# Side-chain swaps in a minibinder against a Lysobacter recombinase family protein

The target is a recombinase family protein from Lysobacter.

Target sequence: MTTPLRIAVYCQTSVASPDHITVQRVTLVETLNQCCDVTPILSIYIDDGYCAHSQNRPGLQRLLQAAEARQIDCIAVLGRQHLSAKACDYEELMRVLEQKYRVSIMECEQAPVRIVRGAA

Starting binder sequence: NSKAERKLFKKEVRIAIRVISKEQDMSKKDRRKLTRAGKRAIKSASPEHKKEFFSQLLKIWRQ

This is the structural model for those sequences.
Amino acid sequence: MTTPLRIAVYCQTSVASPDHITVQRVTLVETLNQCCDVTPILSIYIDDGYCAHSQNRPGLQRLLQAAEARQIDCIAVLGRQHLSAKACDYEELMRVLEQKYRVSIMECEQAPVRIVRGAA
Amino acid sequence: NSKAERKLFKKEVRIAIRVISKEQDMSKKDRRKLTRAGKRAIKSASPEHKKEFFSQLLKIWRQ
Repeated sequence: MTTPLRIAVYCQTSVASPDHITVQRVTLVETLNQCCDVTPILSIYIDDGYCAHSQNRPGLQRLLQAAEARQIDCIAVLGRQHLSAKACDYEELMRVLEQKYRVSIMECEQAPVRIVRGAA
Repeated sequence: NSKAERKLFKKEVRIAIRVISKEQDMSKKDRRKLTRAGKRAIKSASPEHKKEFFSQLLKIWRQ
């Protein structure tokens, strides 16, 4: 409760656009700073111009390395579509994150902000 | 906030309005409303005005 959440902010576009990345980042950062009781520690991960089903997503790869190293508590995205193109792929990713790394996902475009956890 | 942080935030708000306006079918009324909320958020930097702006932005983005 008194310890700030360490949140990995993930921004992704399928067609490269620095302006769209900027909009995602600012929206996420401002939303997260207002929805947490204690100001969170934010780290930014970007895949500009990588399809959400691509195996080569270097920003996501670095994010998963940080999760494995126990450096983050949550991943924040505008919506699940930025992490995976398919629901089944998203559910697999969510299971790995929760079970192996104890990382939750925040889908910030949902109202209210939705925290998605695996087997609760 | 530092002077540099406010200048960056102003630029980022202007980018957000431009992106949404180009990619969404916005009425003239909705565009004016979003722009006004953006100006208030830049000027005051208050949490309430920032929340209003980004809430409107997300709503338009999702339509």

All structures and outcomes described here come from computed predictions of the interface, and none from measurement.

## Arg32 to Lys

According to the prediction, Arg32 to Lys makes the binder no better or worse at holding the target. Position 32 lies in the binder's second helix, where neither side chain keeps a stable contact with the target, and the swap preserves the positive charge. The starting design remains the parent sequence, the best so far and the basis for the next mutant.

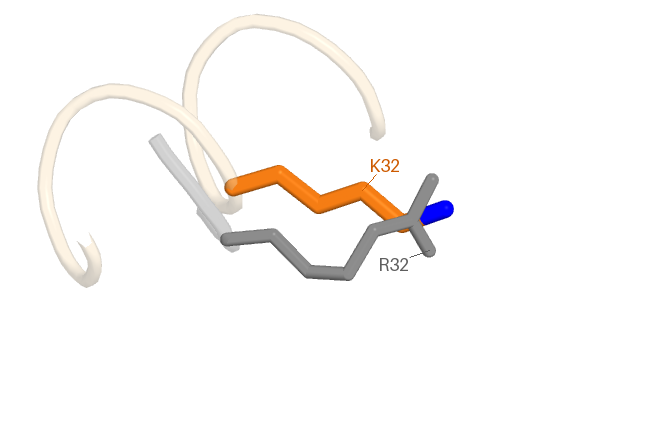
Arg32 to Lys, with the old side chain in gray and the new one in orange; target residues, blue in close-ups, are too distant to appear here. Here and below, any dashes link polar atoms that lie close in one sampled model; a bond that most other predictions lack is treated as absent in the text.

## Phe54 to Leu and Leu57 to Ser

Predicted engagement of the target by the mutant carrying Phe54 to Leu and Leu57 to Ser wanes sharply. In the binder's third helix, Phe54 rests against target Val26, Thr27 and Glu30, while Leu57 only grazes target Val23 and Thr27. The mutant cannot be placed reliably on the target. Loss of nonpolar surface is a plausible cause, but the effects of the two swaps cannot be separated. Neither is kept.

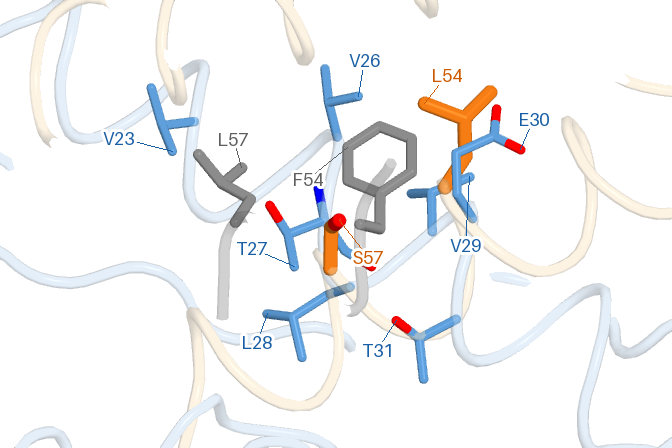
Phe54 to Leu and Leu57 to Ser, overlaid on the parent's pose near target Val23, Val26, Thr27 and Glu30.

## Lys51 to Ser

The binder's Lys51 is changed to Ser, and the predicted outcome for binding is essentially no change. The lysine, in the third helix, lies against target Gln34, and the serine keeps a link to that residue through a backbone hydrogen bond. A long side chain thus appears dispensable here. The parent sequence stays as it is.

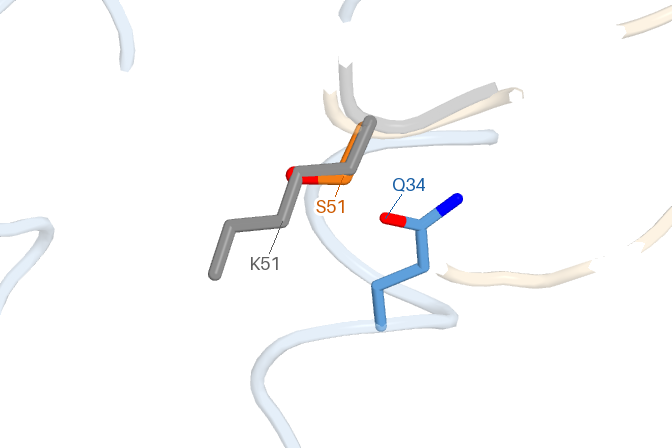
Lys51 to Ser beside target Gln34.

## Gln56 to Leu

Once Gln56 is swapped to Leu, the binder is expected to grip the target more tightly than the parent sequence does. Neither residue at this third-helix position touches the target consistently, although binder Trp61 gains a contact with target His20. Leucine favors helices and may steady this one, but its own contacts do not explain the gain. This mutant becomes the parent sequence.

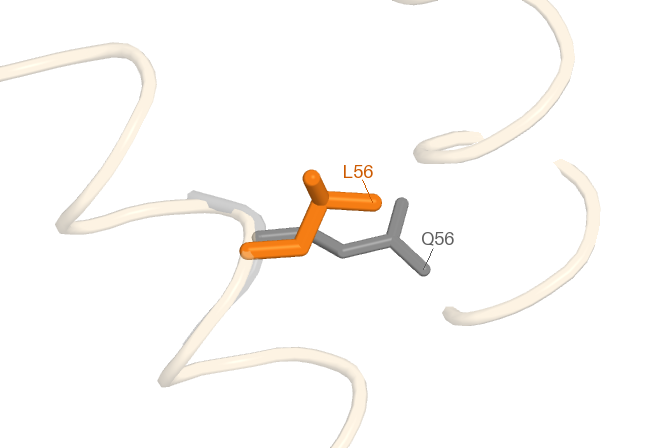
Gln56 to Leu, with no target residue near enough to draw.

## Leu58 to Phe

According to the prediction, Leu58 to Phe makes the binder much worse at holding the target. The leucine, in the third helix, nestles against target Thr27 and Glu109. Phenylalanine keeps the Glu109 contact but trades Thr27 for target Leu78, and binder Trp61 loses touch with target His20. The larger, rigid ring probably fits poorly and shifts the helix. Leu58 is retained.

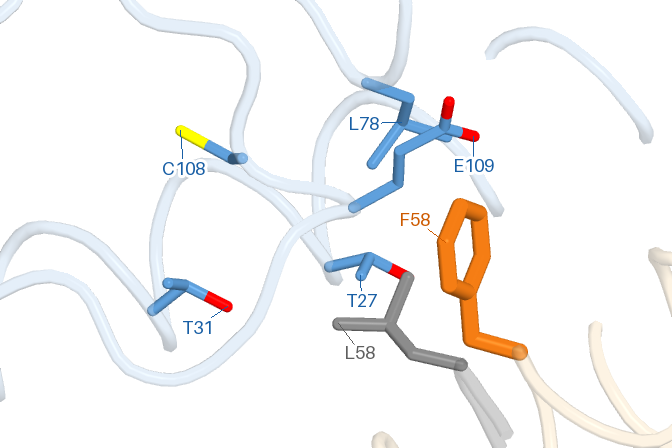
Leu58 to Phe among target Thr27, Leu78 and Glu109.

## Trp61 to Arg

Modelled engagement of the target by the Trp61 to Arg mutant intensifies. Near the end of the binder's third helix, tryptophan covers target His20, Val23, Gln24 and Leu78. Arginine gives up those contacts and forms a salt bridge with target Glu109. Pairing with this acidic loop residue appears to be worth more than the broad aromatic contact. Arg61 joins Leu56 in the parent sequence.

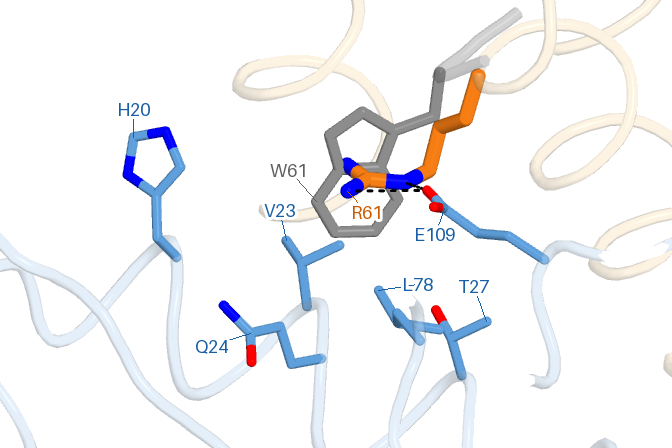
Trp61 to Arg with target His20, Val23, Gln24, Leu78 and Glu109.

## Leu58 to Asp

The binder's Leu58 is changed to Asp, and the computed outcome for binding is a steep decline. Leucine sits against target Thr27 and Glu109, whereas the mutant has no dependable bound arrangement. Aspartate removes nonpolar surface and would bring a negative charge close to target Glu109, both of which are likely to be costly. The swap is discarded.

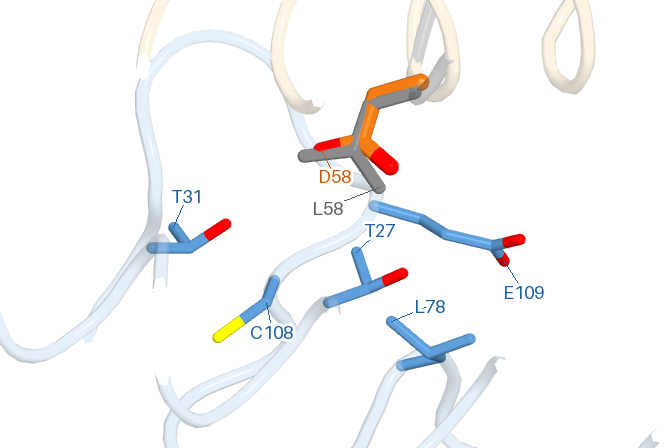
Leu58 to Asp, superimposed on the parent's pose near target Thr27, Leu78 and Glu109.

## Lys50 to Leu

Once Lys50 is swapped to Leu, the binder is predicted to grip the target far more loosely than the parent sequence does. In the parent, this third-helix lysine only brushes target Glu30 and Gln34. Leucine keeps a marginal contact with Glu30, and binder Pro47 loses its backbone hydrogen bond to target Gln34. The light contacts may understate the value of a positive charge here, since Lys50 forms a salt bridge with target Glu30 in the starting design. The lysine stays.

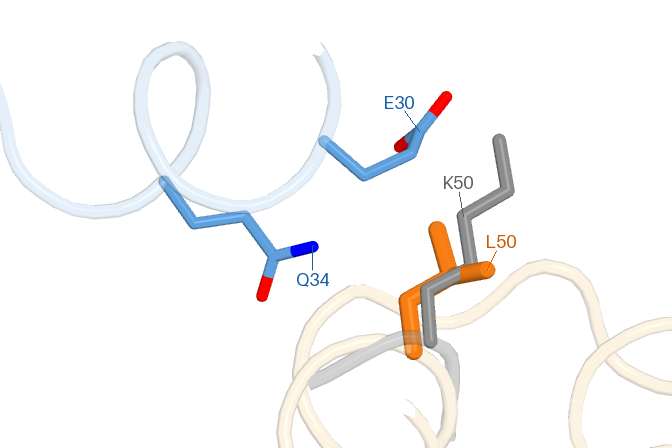
Lys50 to Leu beside target Glu30 and Gln34.

## Arg62 to His

According to the prediction, Arg62 to His makes the binder worse at holding the target. Close to the binder's C terminus, arginine donates a hydrogen bond to the backbone of target Glu109 and lies along both that residue and target Ala111. Histidine manages only a glancing contact with Glu109, probably because it is shorter and mostly uncharged. The parent sequence keeps Arg62.

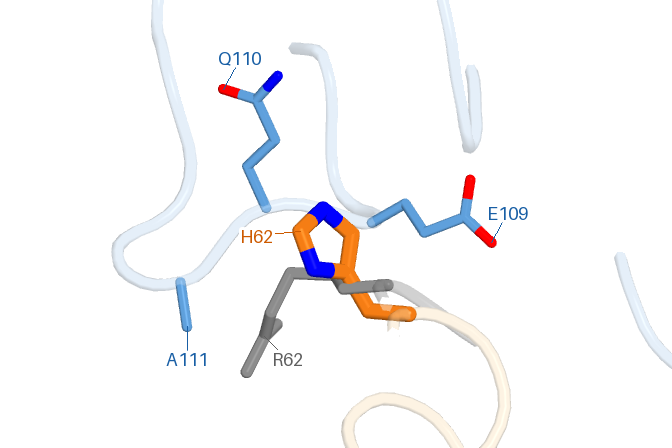
Arg62 to His next to target Glu109, Gln110 and Ala111.

## Arg61 to Ala

Predicted engagement of the target by the Arg61 to Ala mutant falls greatly. The salt bridge to target Glu109 disappears, and alanine makes no lasting contact in its place. A new packing contact between binder Glu23 and target His20 does not make up the difference. Alanine offers neither the charge of arginine nor the surface of tryptophan, which likely explains the drop. Arg61 is retained.

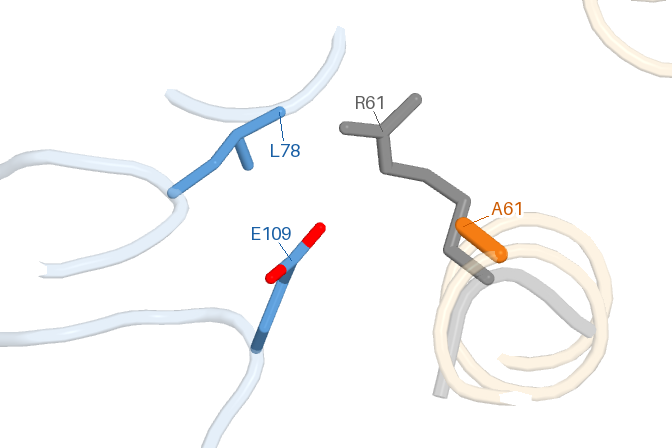
Arg61 to Ala with target Leu78 and Glu109.

## Lys51 to Tyr

The binder's Lys51 is changed to Tyr, and the modelled outcome for binding is a decline. Tyrosine keeps the contact with target Gln34 and adds one with target Thr31, but the backbone hydrogen bond between binder Pro47 and target Gln34 is lost. Because serine is tolerated here, the bulk of the ring is a likelier cause than the missing charge. The swap is not carried forward.

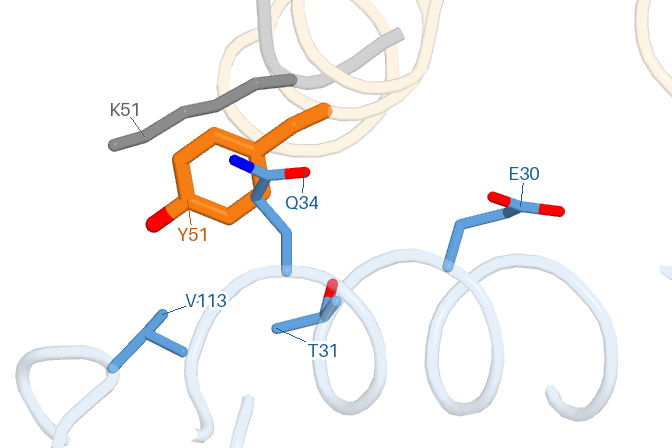
Lys51 to Tyr near target Glu30, Thr31 and Gln34.

## Glu23 to Asp and Met26 to Leu

Once Glu23 is swapped to Asp and Met26 to Leu, the binder is expected to grip the target more tightly than the parent sequence does. In the binder's first helix, Asp23 preserves the hydrogen bond that glutamate makes to target His20. Position 26 lies in a binder loop and has no persistent target contact before or after. The shorter acid may be easier to hold in place, or the leucine may settle the loop, but the contacts do not show which swap matters. Both enter the parent sequence.

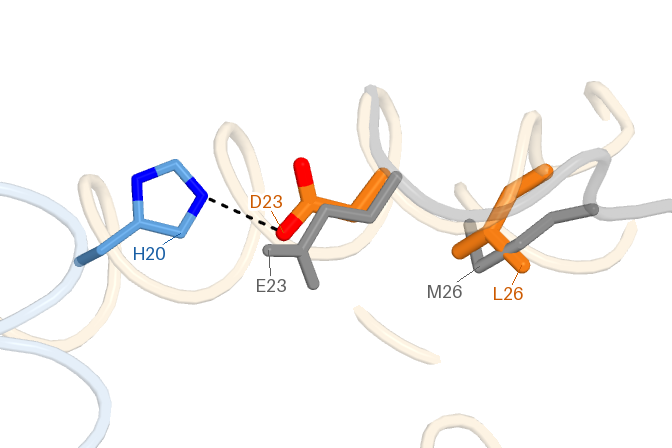
Glu23 to Asp and Met26 to Leu, shown with target His20.

## Ala16 to His

According to the prediction, Ala16 to His makes the binder far worse at holding the target. The alanine, in the first helix, sits against target Val23. Histidine keeps that contact, reaches target Val26 and forms a hydrogen bond with target Thr27. Elsewhere, binder Arg62 gains a hydrogen bond to the backbone of target Gln110, while binder Glu12 loses contact with target Thr22. Despite the added interactions, the ring may act as a wedge between closely set helices. Ala16 stays.

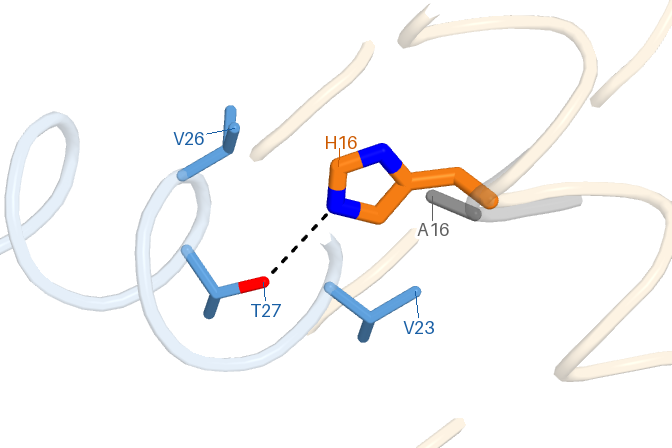
Ala16 to His facing target Val23, Val26 and Thr27.

## Val19 to Tyr and Leu58 to His

Computed engagement of the target by the mutant carrying Val19 to Tyr and Leu58 to His weakens severely. In the parent, Val19 of the binder's first helix fits against target Asp19, His20 and Val23, and binder Leu58 meets target Thr27 and Glu109. No trustworthy placement emerges for the mutant. Both swaps put polar rings where aliphatic side chains sit, and either could spoil the fit. Neither is adopted.

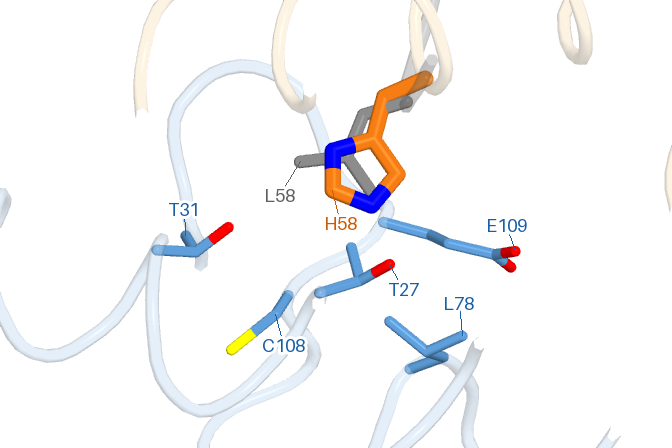
Leu58 to His, overlaid on the parent's pose near target Thr27, Leu78 and Glu109.

## Lys11 to Arg

The binder's Lys11 is changed to Arg, and the predicted outcome for binding is no appreciable change. Neither residue at this first-helix position engages the target steadily, and both are positively charged, which is consistent with a neutral result. The parent sequence keeps Lys11.

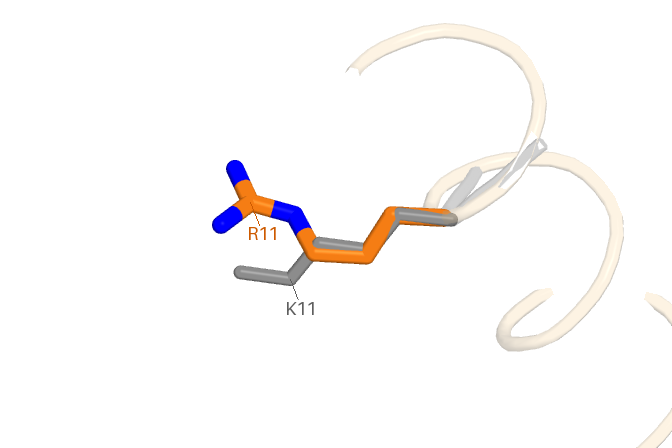
Lys11 to Arg, with no target residue close enough to show.

## Ile15 to Asn

Once Ile15 is swapped to Asn, the binder is expected to grip the target much more loosely than the parent sequence does. The isoleucine, in the first helix, presses against target Asp19 and Thr22, whereas the mutant's position on the target is uncertain. Asparagine is polar and less suited to a helix, so it may weaken both the packing and the helix that presents it. The swap is rejected.

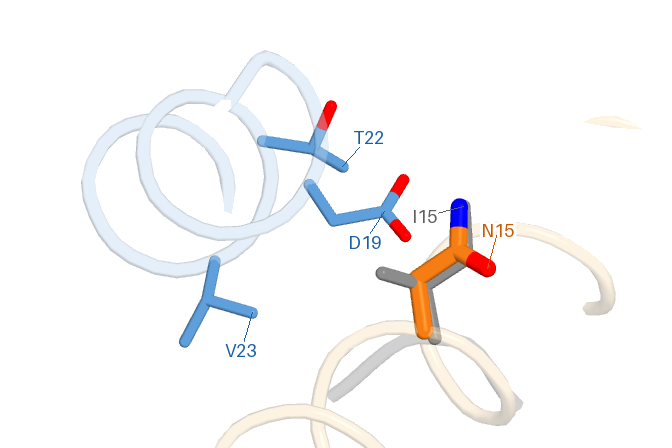
Ile15 to Asn, superimposed on the parent's pose beside target Asp19, Thr22 and Val23.

## Leu58 to Trp

According to the prediction, Leu58 to Trp makes the binder much worse at holding the target. Tryptophan keeps the contacts with target Thr27 and Glu109, spreads onto target Leu78, Cys108 and Pro112, and forms a hydrogen bond with target Thr31. However, binder Arg61 no longer lies against target Glu109, and binder Arg62 loses its packing with target Glu109 and Ala111. The large ring seems to gain its contacts at the expense of these arginines. Leu58 is retained.

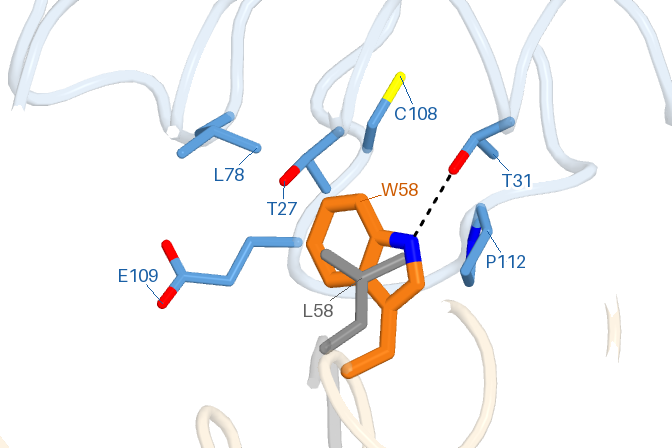
Leu58 to Trp among target Thr27, Thr31, Leu78, Cys108, Glu109 and Pro112.

## The final design and what the target wants

The best design carries Glu23 to Asp, Met26 to Leu, Gln56 to Leu and Trp61 to Arg. It is predicted to bind far better than the starting design, and its interface is modelled with confidence.

Final binder sequence: NSKAERKLFKKEVRIAIRVISKDQDLSKKDRRKLTRAGKRAIKSASPEHKKEFFSLLLKIRRQ

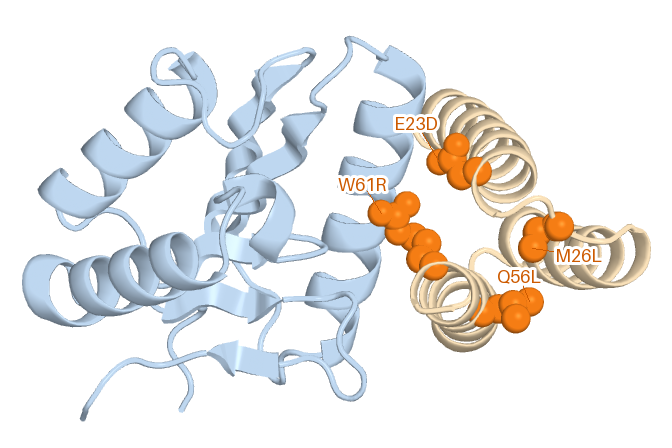
The whole final complex, with the target in pale blue, the binder in pale orange and the side chains that differ from the start as orange spheres.

The predictions favor a binder whose first and third helices lie against the target's helical stretch from Asp19 to Gln34, with a closely fitted nonpolar center. Binder Ile15 covers target Asp19 and Thr22, a small Ala16 meets target Val23, and a medium-sized aliphatic Leu58 touches target Thr27 and Glu109. Binder Val19 and Phe54 complete this surface, although each is varied only alongside another swap.

Around that center, the favored design supplies complementary polar groups. Binder Glu12, Arg18 and Lys50 pair with target Arg25, Asp19 and Glu30, respectively, though the first two pairs are untested. Binder Asp23 forms a hydrogen bond with target His20, as does the backbone of binder Pro47 with target Gln34. The target loop around Glu109 is best served by long, positive side chains at binder positions 61 and 62. Away from the interface, leucine is preferred to glutamine at binder position 56.

The predictions disfavor aromatic or acidic residues at binder position 58, bulky rings at 16 and 51, a polar residue at 15, and removal of the positive side chains at 50, 61 and 62. They favor side chains that preserve their neighbors' interactions over larger ones that merely touch more of the target.